Student: Which surface of the archaeal thioredoxin reductase TrxB does this 67-residue minibinder cover?

The target: MAEEYDVLVIGGGPAGLSASIYTSRAELDTLVLDKGDNILEEYDDIENYLGFPEGISGKKLLDNAKRQAKRSGATYLQKEALSIGVEGERYQIETTDQEYVGKGVILATGVQQDKPNVENLEELEGKGVSYCVVCDGPLYKDKKCGILGSKNYAAQEALTLHEYTPNVTIYTNNKQLDITNELEQKINEKDINVDTREIKKVQGKDTIQSLLLKEDEEKTTEIEIDGLFVAVGTSGTLDFARTLGLEIENNAIKVNEDLSTGYPRLYAAGDCTRGNRQISIAVGEGTKAALNLIEELKQKEEHTDWGH

The starting binder: SPRPPTWKEMQVIRAFKNKLKELIENYREAMRRARGGAERARAIRIFLERLRKLVRVYAERWRKARQ

A model of the two together, with the target as the first chain:
């Protein structure tokens, strides 16, 4: 049975935690879903964040922020969000073991996606290489498809793709499959194959045709496929944006000045990836998204009360 | 007046628009790179084939979303 909240905040970095403080103080039931591997924790000394004249480590900064969010009333769970859906004017977020439902969502993770270094992959985007199973899976009914990735997100996407075709293989590209026991059981029950060989090249010109897999230093094997879905690393804000059909521009969600996305009660804030973004900007965007979402939720609640 | 779309209907519409935009951009790129009539004819054929499939699949998704 799904747990219900007023606000789901996806991401436990500065933008998400800042947002959760405001939504919680507005007396909205707030859940923060955080996978836990924030790149900020790798920084030993942050000297340019206001209020810390001696600097502060990224780990300490995040620990402080998490404590502040919890004290403000937010529920914080270290869980990986794997997919997003819409139903009945609510958002559903699937994790490895539980579904969460919210009236509003703040997408607040700028997880830097590892780009696979696979020859000819980018050239075949839209030509058999896809980043969105929900978007493109229906085009591959009964076709031979691969999922490129090695973690929980790849397994979830493989299960989703299996709804359209039984011919699904997870290609880990020289990595061990690192998924929960629950997902592994589901993968096995569906007879979804796992292939751990390195992908040297994706073959095809106008349309994907095959994968060239490394057997050893001198031997390769060619496997025909009709489609390859990239699900490397953990799911992030861009993956959820693709699923919902949001516009993506320059590797970021296109948002309005108020950080709204065009869906009701759905906002996107912050992006602490690539080192190009500042913590202060992420905090400010998280706050701004939260304030606008709060106003939208209060206005809807107000109209409902008066319309009865 | 027509009712506003449901959130599922909105998802289908937005996804279709995004896939159509991608299809058109791929076609434009193929036409820019084409070196003769044969390559242009192939680009047109691939575009039309993909467009036909996209429309068929998304018409079905639209029908299901309206249920």
């Amino acid at each position: 049975m799904a747990e219900e909240y007023d606000v789901l905040v996806i991401g436990g970095g500065p933008a998400g935690l800042s947002a959760s403080i405001y939504t919680s103080r507005a007396e909205l039931d707030t859940l923060v879903l955080d996978k836990g591997d924030n790149i900020l924790e790798e920084y030993d000394d942050i000297e340019n964040y206001l209020g810390f004249p001696e600097g502060i480590s990224g780990k300490k900064l995040l620990d402080n922020a998490k404590r502040q969010a919890k004290r403000s009333g937010a529920t914080y769970l270290q869980k990986e969000a794997l997919s997003i859906g819409v139903e009945g004017e609510r958002y559903q977020i699937e994790t490895t073991d539980q579904e969460y439902v919210g009236k509003g969502v703040i997408l607040a993770t700028g997880v830097q996606q590892d780009k696979p270094n696979v020859e000819n992959l980018e050239e075949l985007e839209g030509k058999g290489v896809s980043y969105c199973v929900v978007c493109d899976g229906p085009l591959y009914k009964d076709k031979k498809c691969g999922i490129l990735g090695s973690k929980n997100y790849a397994a979830q996407e493989a299960l989703t793709l299996h709804e359209y075709t039984p011919n699904v293989t997870i290609y880990t590209n020289n990595k061990q499959l690192d998924i929960t026991n629950e997902l592994e059981q589901k993968i096995n029950e569906k007879d979804i194959n796992v292939d751990t060989r390195e992908i040297k090249k994706v073959q095809g010109k106008d349309t994907i045709q095959s994968l060239l897999l490394k057997e050893d230093e001198e031997k390769t094997t060619e496997i025909e496929i009709d489609g390859l879905f990239v699900a490397v690393g953990t799911s992030g804000t861009l993956d959820f944006a693709r699923t919902l059909g949001l516009e993506i521009e320059n590797n970021a969600i296109k948002v309005n000045e108020d950080l709204s996305t065009g869906y009701p009660r759905l906002y996107a804030a912050g992006d602490c990836t690539r080192g190009n973004r500042q913590i202060s900007i992420a905090v400010g965007e998280g706050t701004k998204a939260a304030l606008n979402l709060i106003e939208e939720l209060k206005q809807k609640e107000e109209h409902t009360d008066w319309g009865h | 007046s027509p009712r506003p779309p449901t959130w599922k209907e909105m998802q289908v519409i937005r996804a279709f628009k995004n896939k159509l935009k991608e299809l058109i951009e791929n076609y434009r790129e193929a036409m820019r790179r084409a070196r003769g009539g044969a390559e242009r004819a192939r680009a047109i054929r691939i575009f039309l084939e993909r467009l036909r499939k996209l429309v068929r699949v998304y018409a079905e998704r639209w029908r299901k979303a309206r249920q």

Tutor: Mostly loops, with some strand and helix. The binder's first helix runs from a patch formed by target V86, Y91 and P264, past G245, to K127. Its second helix covers target C135, P138, L139 and D206. All structures and binding outcomes here are model predictions, not measurements.

Student: What happens in the first step, with E22V and Y58I?

Tutor: The pair comes out far behind the start in the prediction. Binder E22 lay against target G126, and binder Y58 hydrogen-bonded to the backbone of target C135. Now the binder cannot be placed reliably, and neither edit can be blamed alone. The start remains the baseline, the best design so far, on which each step builds.

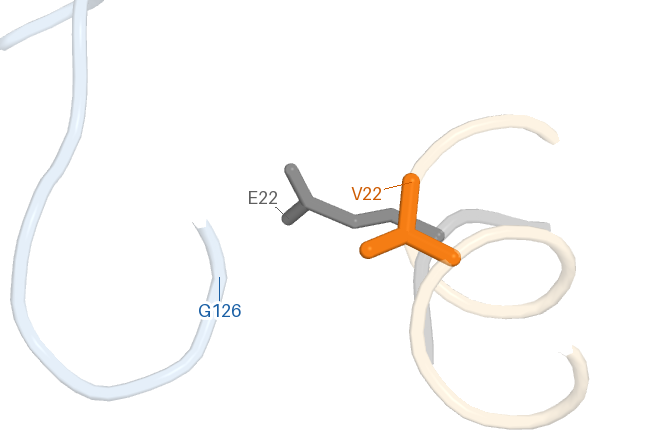
E22V beside target G126, with the old side chain gray, the new one orange and the target blue. Each close-up shows one of several predicted models, with close polar atoms joined by dashes; the text follows the consensus of the predictions, so the two can differ.

Student: And N26M with K53E?

Tutor: That design comes out behind. M26 touches target G126 as well as K127, while E53 stays against target L139 but loses the lysine's hydrogen bond to its backbone. Contacts of binder E22 and R50 change too, so the cause is unresolved.

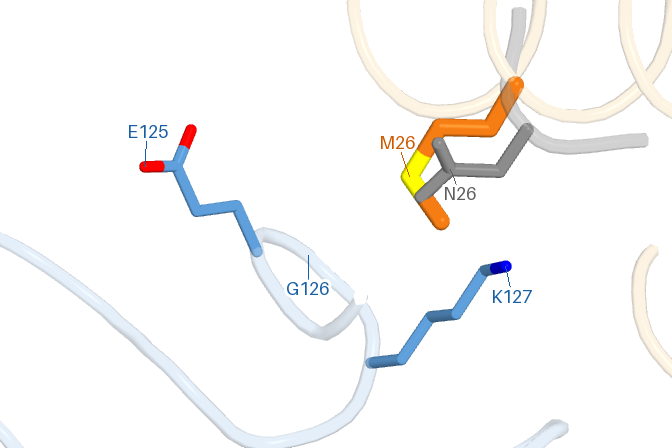
N26M with target E125, G126 and K127.

Student: What about V57I, in the second helix?

Tutor: The prediction puts it behind. Both side chains rest on target P138 and L139, but binder R50 loses its hydrogen bond to target T207. Perhaps the extra carbon nudges the helix.

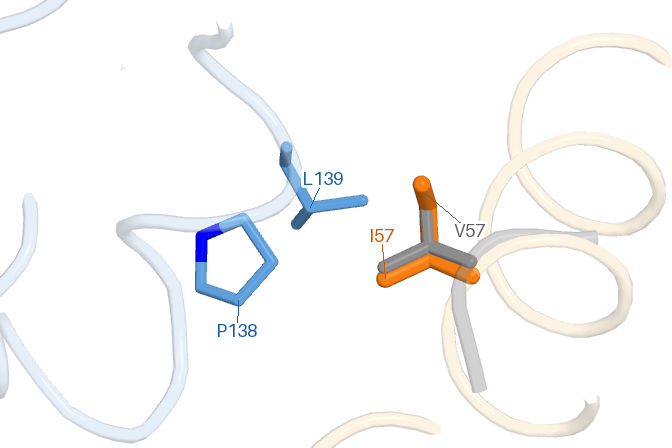
V57I with target P138 and L139.

Student: How does N18S fare?

Tutor: It comes out behind. Asparagine hydrogen-bonded from the first helix to the backbone of target G245 and L246. Serine makes no lasting contact, probably because it is too short, and binder Q11 also loses its backbone hydrogen bond to target Y263.

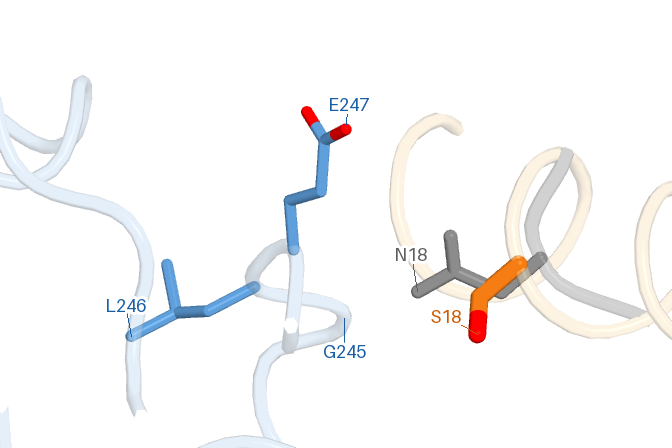
N18S near target G245, L246 and E247.

Student: What does W7L do?

Tutor: It comes out ahead in the prediction and joins the baseline. Early in the first helix, leucine keeps tryptophan's contacts with target V86, E89, R90, Y91 and P264, giving up R265. Binder K8 trades a salt bridge with target E87 for contact with V86, and binder N26 gains a hydrogen bond to target E125. Leucine may fit this partly nonpolar patch more comfortably than the bulky ring.

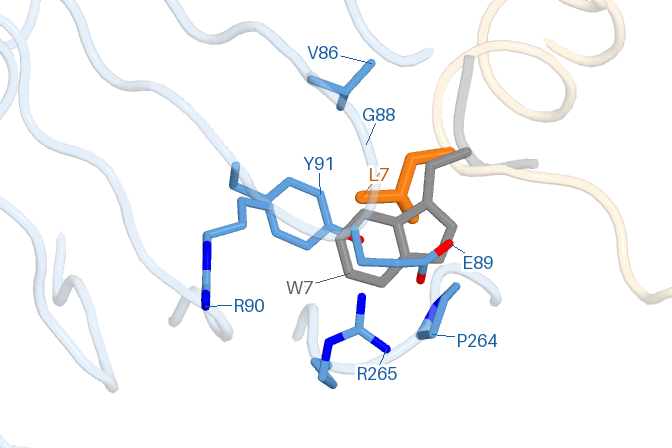
W7L among target V86, E89, R90, Y91, P264 and R265.

Student: And G36S?

Tutor: It comes out about level, so glycine stays. Neither residue makes steady contact with the target from the loop between the binder's helices.

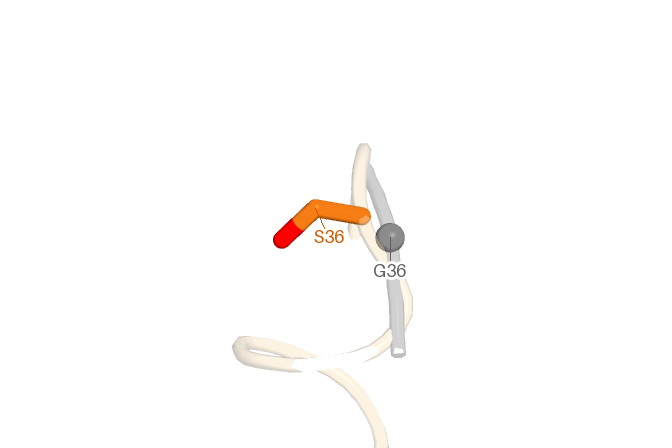
G36S, with no target residue near enough to draw.

Student: What happens with L7V?

Tutor: This one comes out far behind. Valine keeps target V86, Y91 and P264 and meets Y263, but leaves E89 and R90. The binder shifts, and its N18 and R50 lose hydrogen bonds to target L246 and T207, respectively. The patch seems to favor an intermediate size, with tryptophan too large and valine too short.

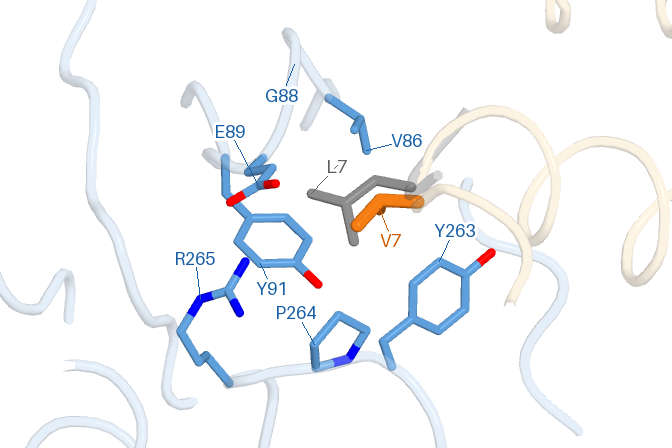
L7V among target V86, E89, Y91, Y263 and P264.

Student: How about R42K?

Tutor: The prediction is about even, and R42 stays. Lysine loses arginine's packing against target D206 but preserves the salt bridge, suggesting that either positive side chain serves.

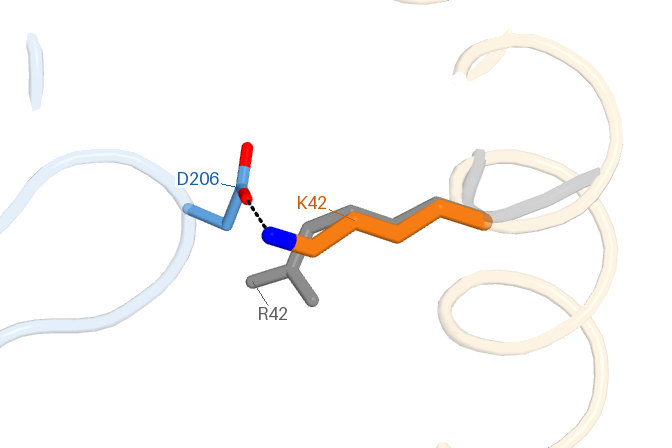
R42K with target D206.

Student: What comes of Q11F?

Tutor: It falls behind the baseline. Glutamine hydrogen-bonded to the backbone of target T243, touched L244 and bonded through its own backbone to Y263. Phenylalanine lies against target V134 and T243 without those bonds, and binder N18 loses its bond to target L246. The ring may be too bulky for the helix to sit as before.

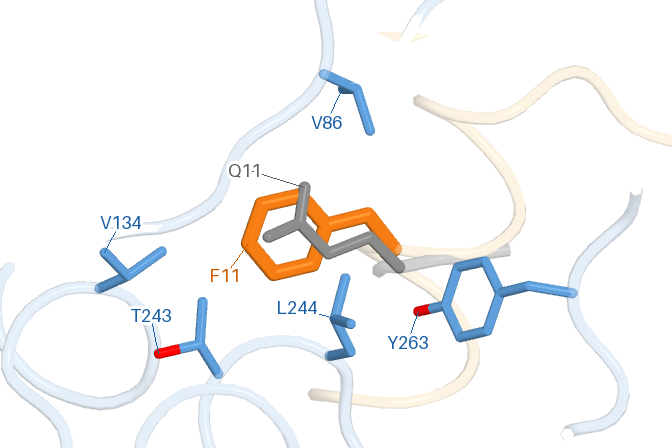
Q11F with target V134, T243, L244 and Y263.

Student: And R33S?

Tutor: It comes out roughly level and is not kept. This position, late in the first helix, has no persistent target contact with either side chain.

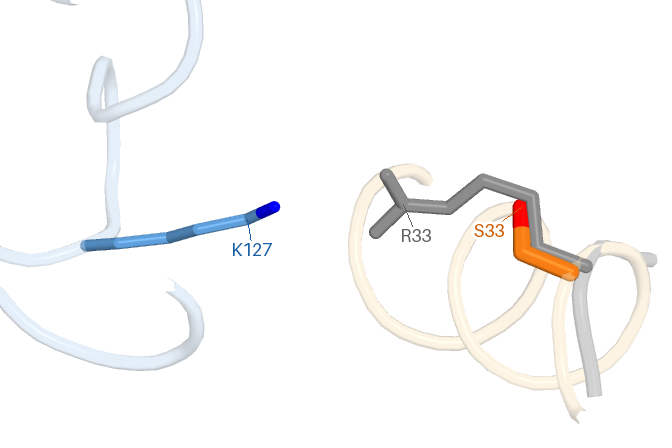
R33S with target K127.

Student: What does N26K do?

Tutor: It comes out behind in the prediction. Lysine retains the hydrogen bond to the backbone of target E125 but loses asparagine's contact with target K127, possibly because the positive charges repel.

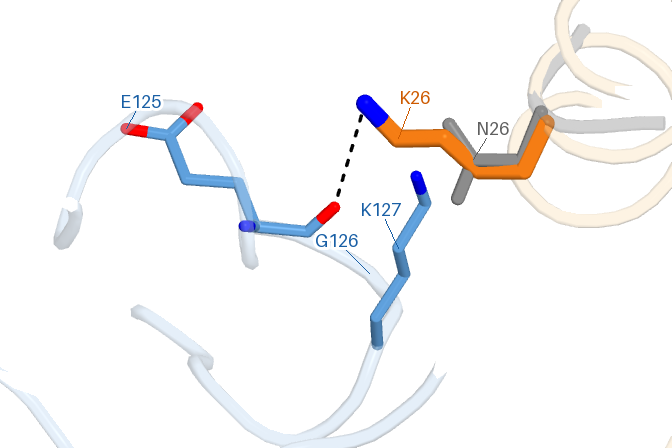
N26K beside target E125, G126 and K127.

Student: How does Q11V compare?

Tutor: About level, so Q11 remains. Valine gives up target T243 and L244, settles against V86 and Y263, and keeps the backbone hydrogen bond to Y263 that phenylalanine lost. Compact nonpolar packing may make up for glutamine's side-chain bond.

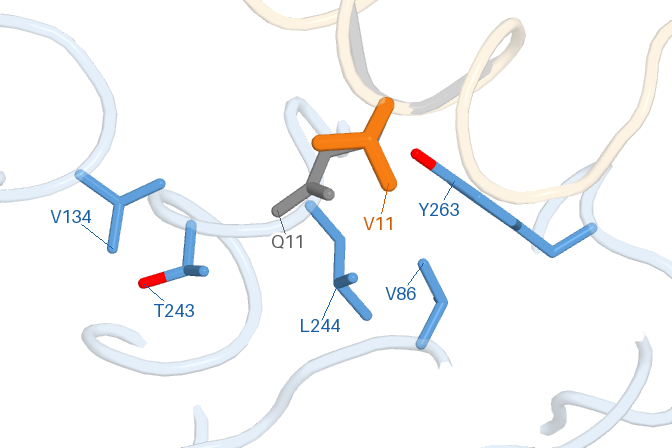
Q11V with target V86, T243, L244 and Y263.

Student: And N26I?

Tutor: The prediction puts it ahead, and I26 joins L7 in the baseline. Isoleucine drops the hydrogen bond to target E125 and lies against G126 and K127. A nonpolar side chain plausibly suits the glycine and the lysine's hydrocarbon stem. Methionine touched the same residues, but its effect cannot be separated from that of K53E.

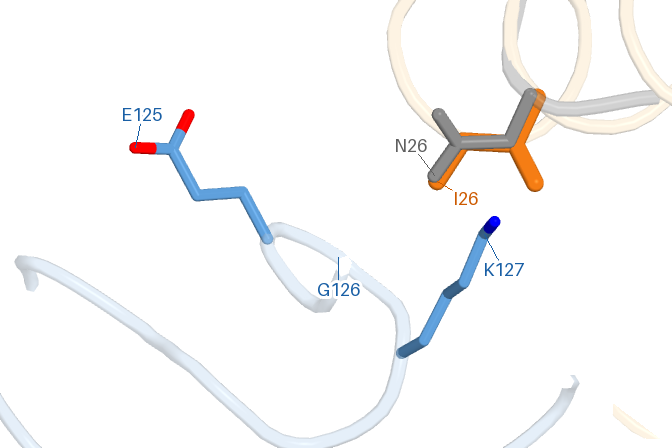
N26I beside target E125, G126 and K127.

Student: What about E25R together with R61M?

Tutor: They come out ahead, and both are carried forward. Binder position 25 has no steady target contact before or after. M61 stays against target P138, without the hydrogen bond that arginine made to the backbone of target V134. These contacts do not explain the gain, and neither edit can take the credit alone.

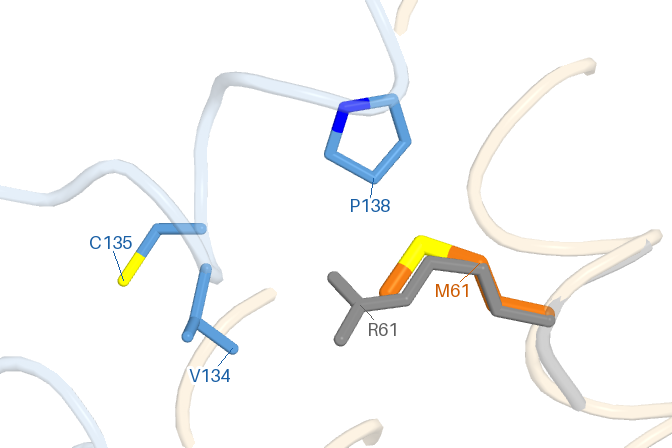
R61M with target V134, C135 and P138.

Student: How does R14L fare?

Tutor: It comes out about even, leaving the baseline unchanged. Leucine keeps the contacts with target G245 and Y263 but lacks arginine's hydrogen bond to the backbone of T261, so packing may matter more here than charge.

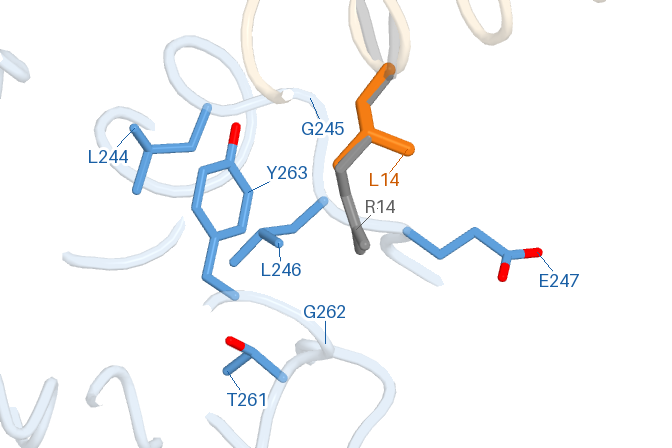
R14L with target G245, T261 and Y263.

Student: Which design is best overall?

Tutor: The one carrying W7L, E25R, N26I and R61M. It comes out far ahead of the start, with a confidently predicted interface.

Its sequence: SPRPPTLKEMQVIRAFKNKLKELIRIYREAMRRARGGAERARAIRIFLERLRKLVRVYAEMWRKARQ

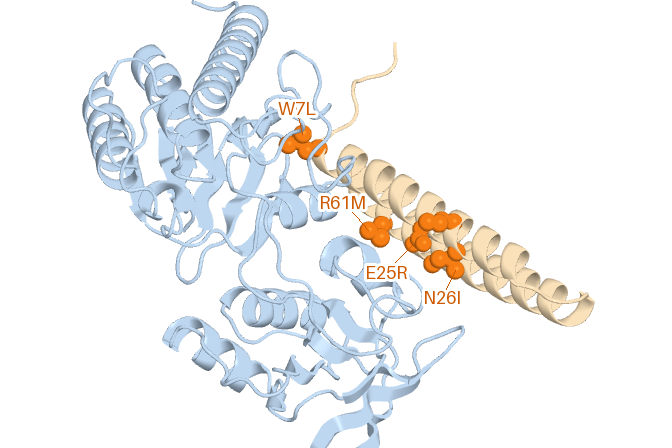
The final complex, with the target pale blue, the binder pale orange and side chains that differ from the start as orange spheres.

Student: So what does this target want from a binder?

Tutor: On the binder's first helix, the predictions favor leucine at 7 against target V86, Y91 and P264, isoleucine at 26 against target G126 and K127, and asparagine at 18 reaching the target backbone at G245. Position 11 accepts glutamine or valine, and 14 arginine or leucine.

On the second helix, they favor valine at 57 over target P138 and L139, and accept either arginine or lysine at 42 opposite target D206. Binder M61 and R25 are supported only as a pair.

They disfavor valine or tryptophan at 7, phenylalanine at 11, serine at 18, lysine at 26 and isoleucine at 57. Among paired edits, they count against N26M with K53E, and strongly against E22V with Y58I.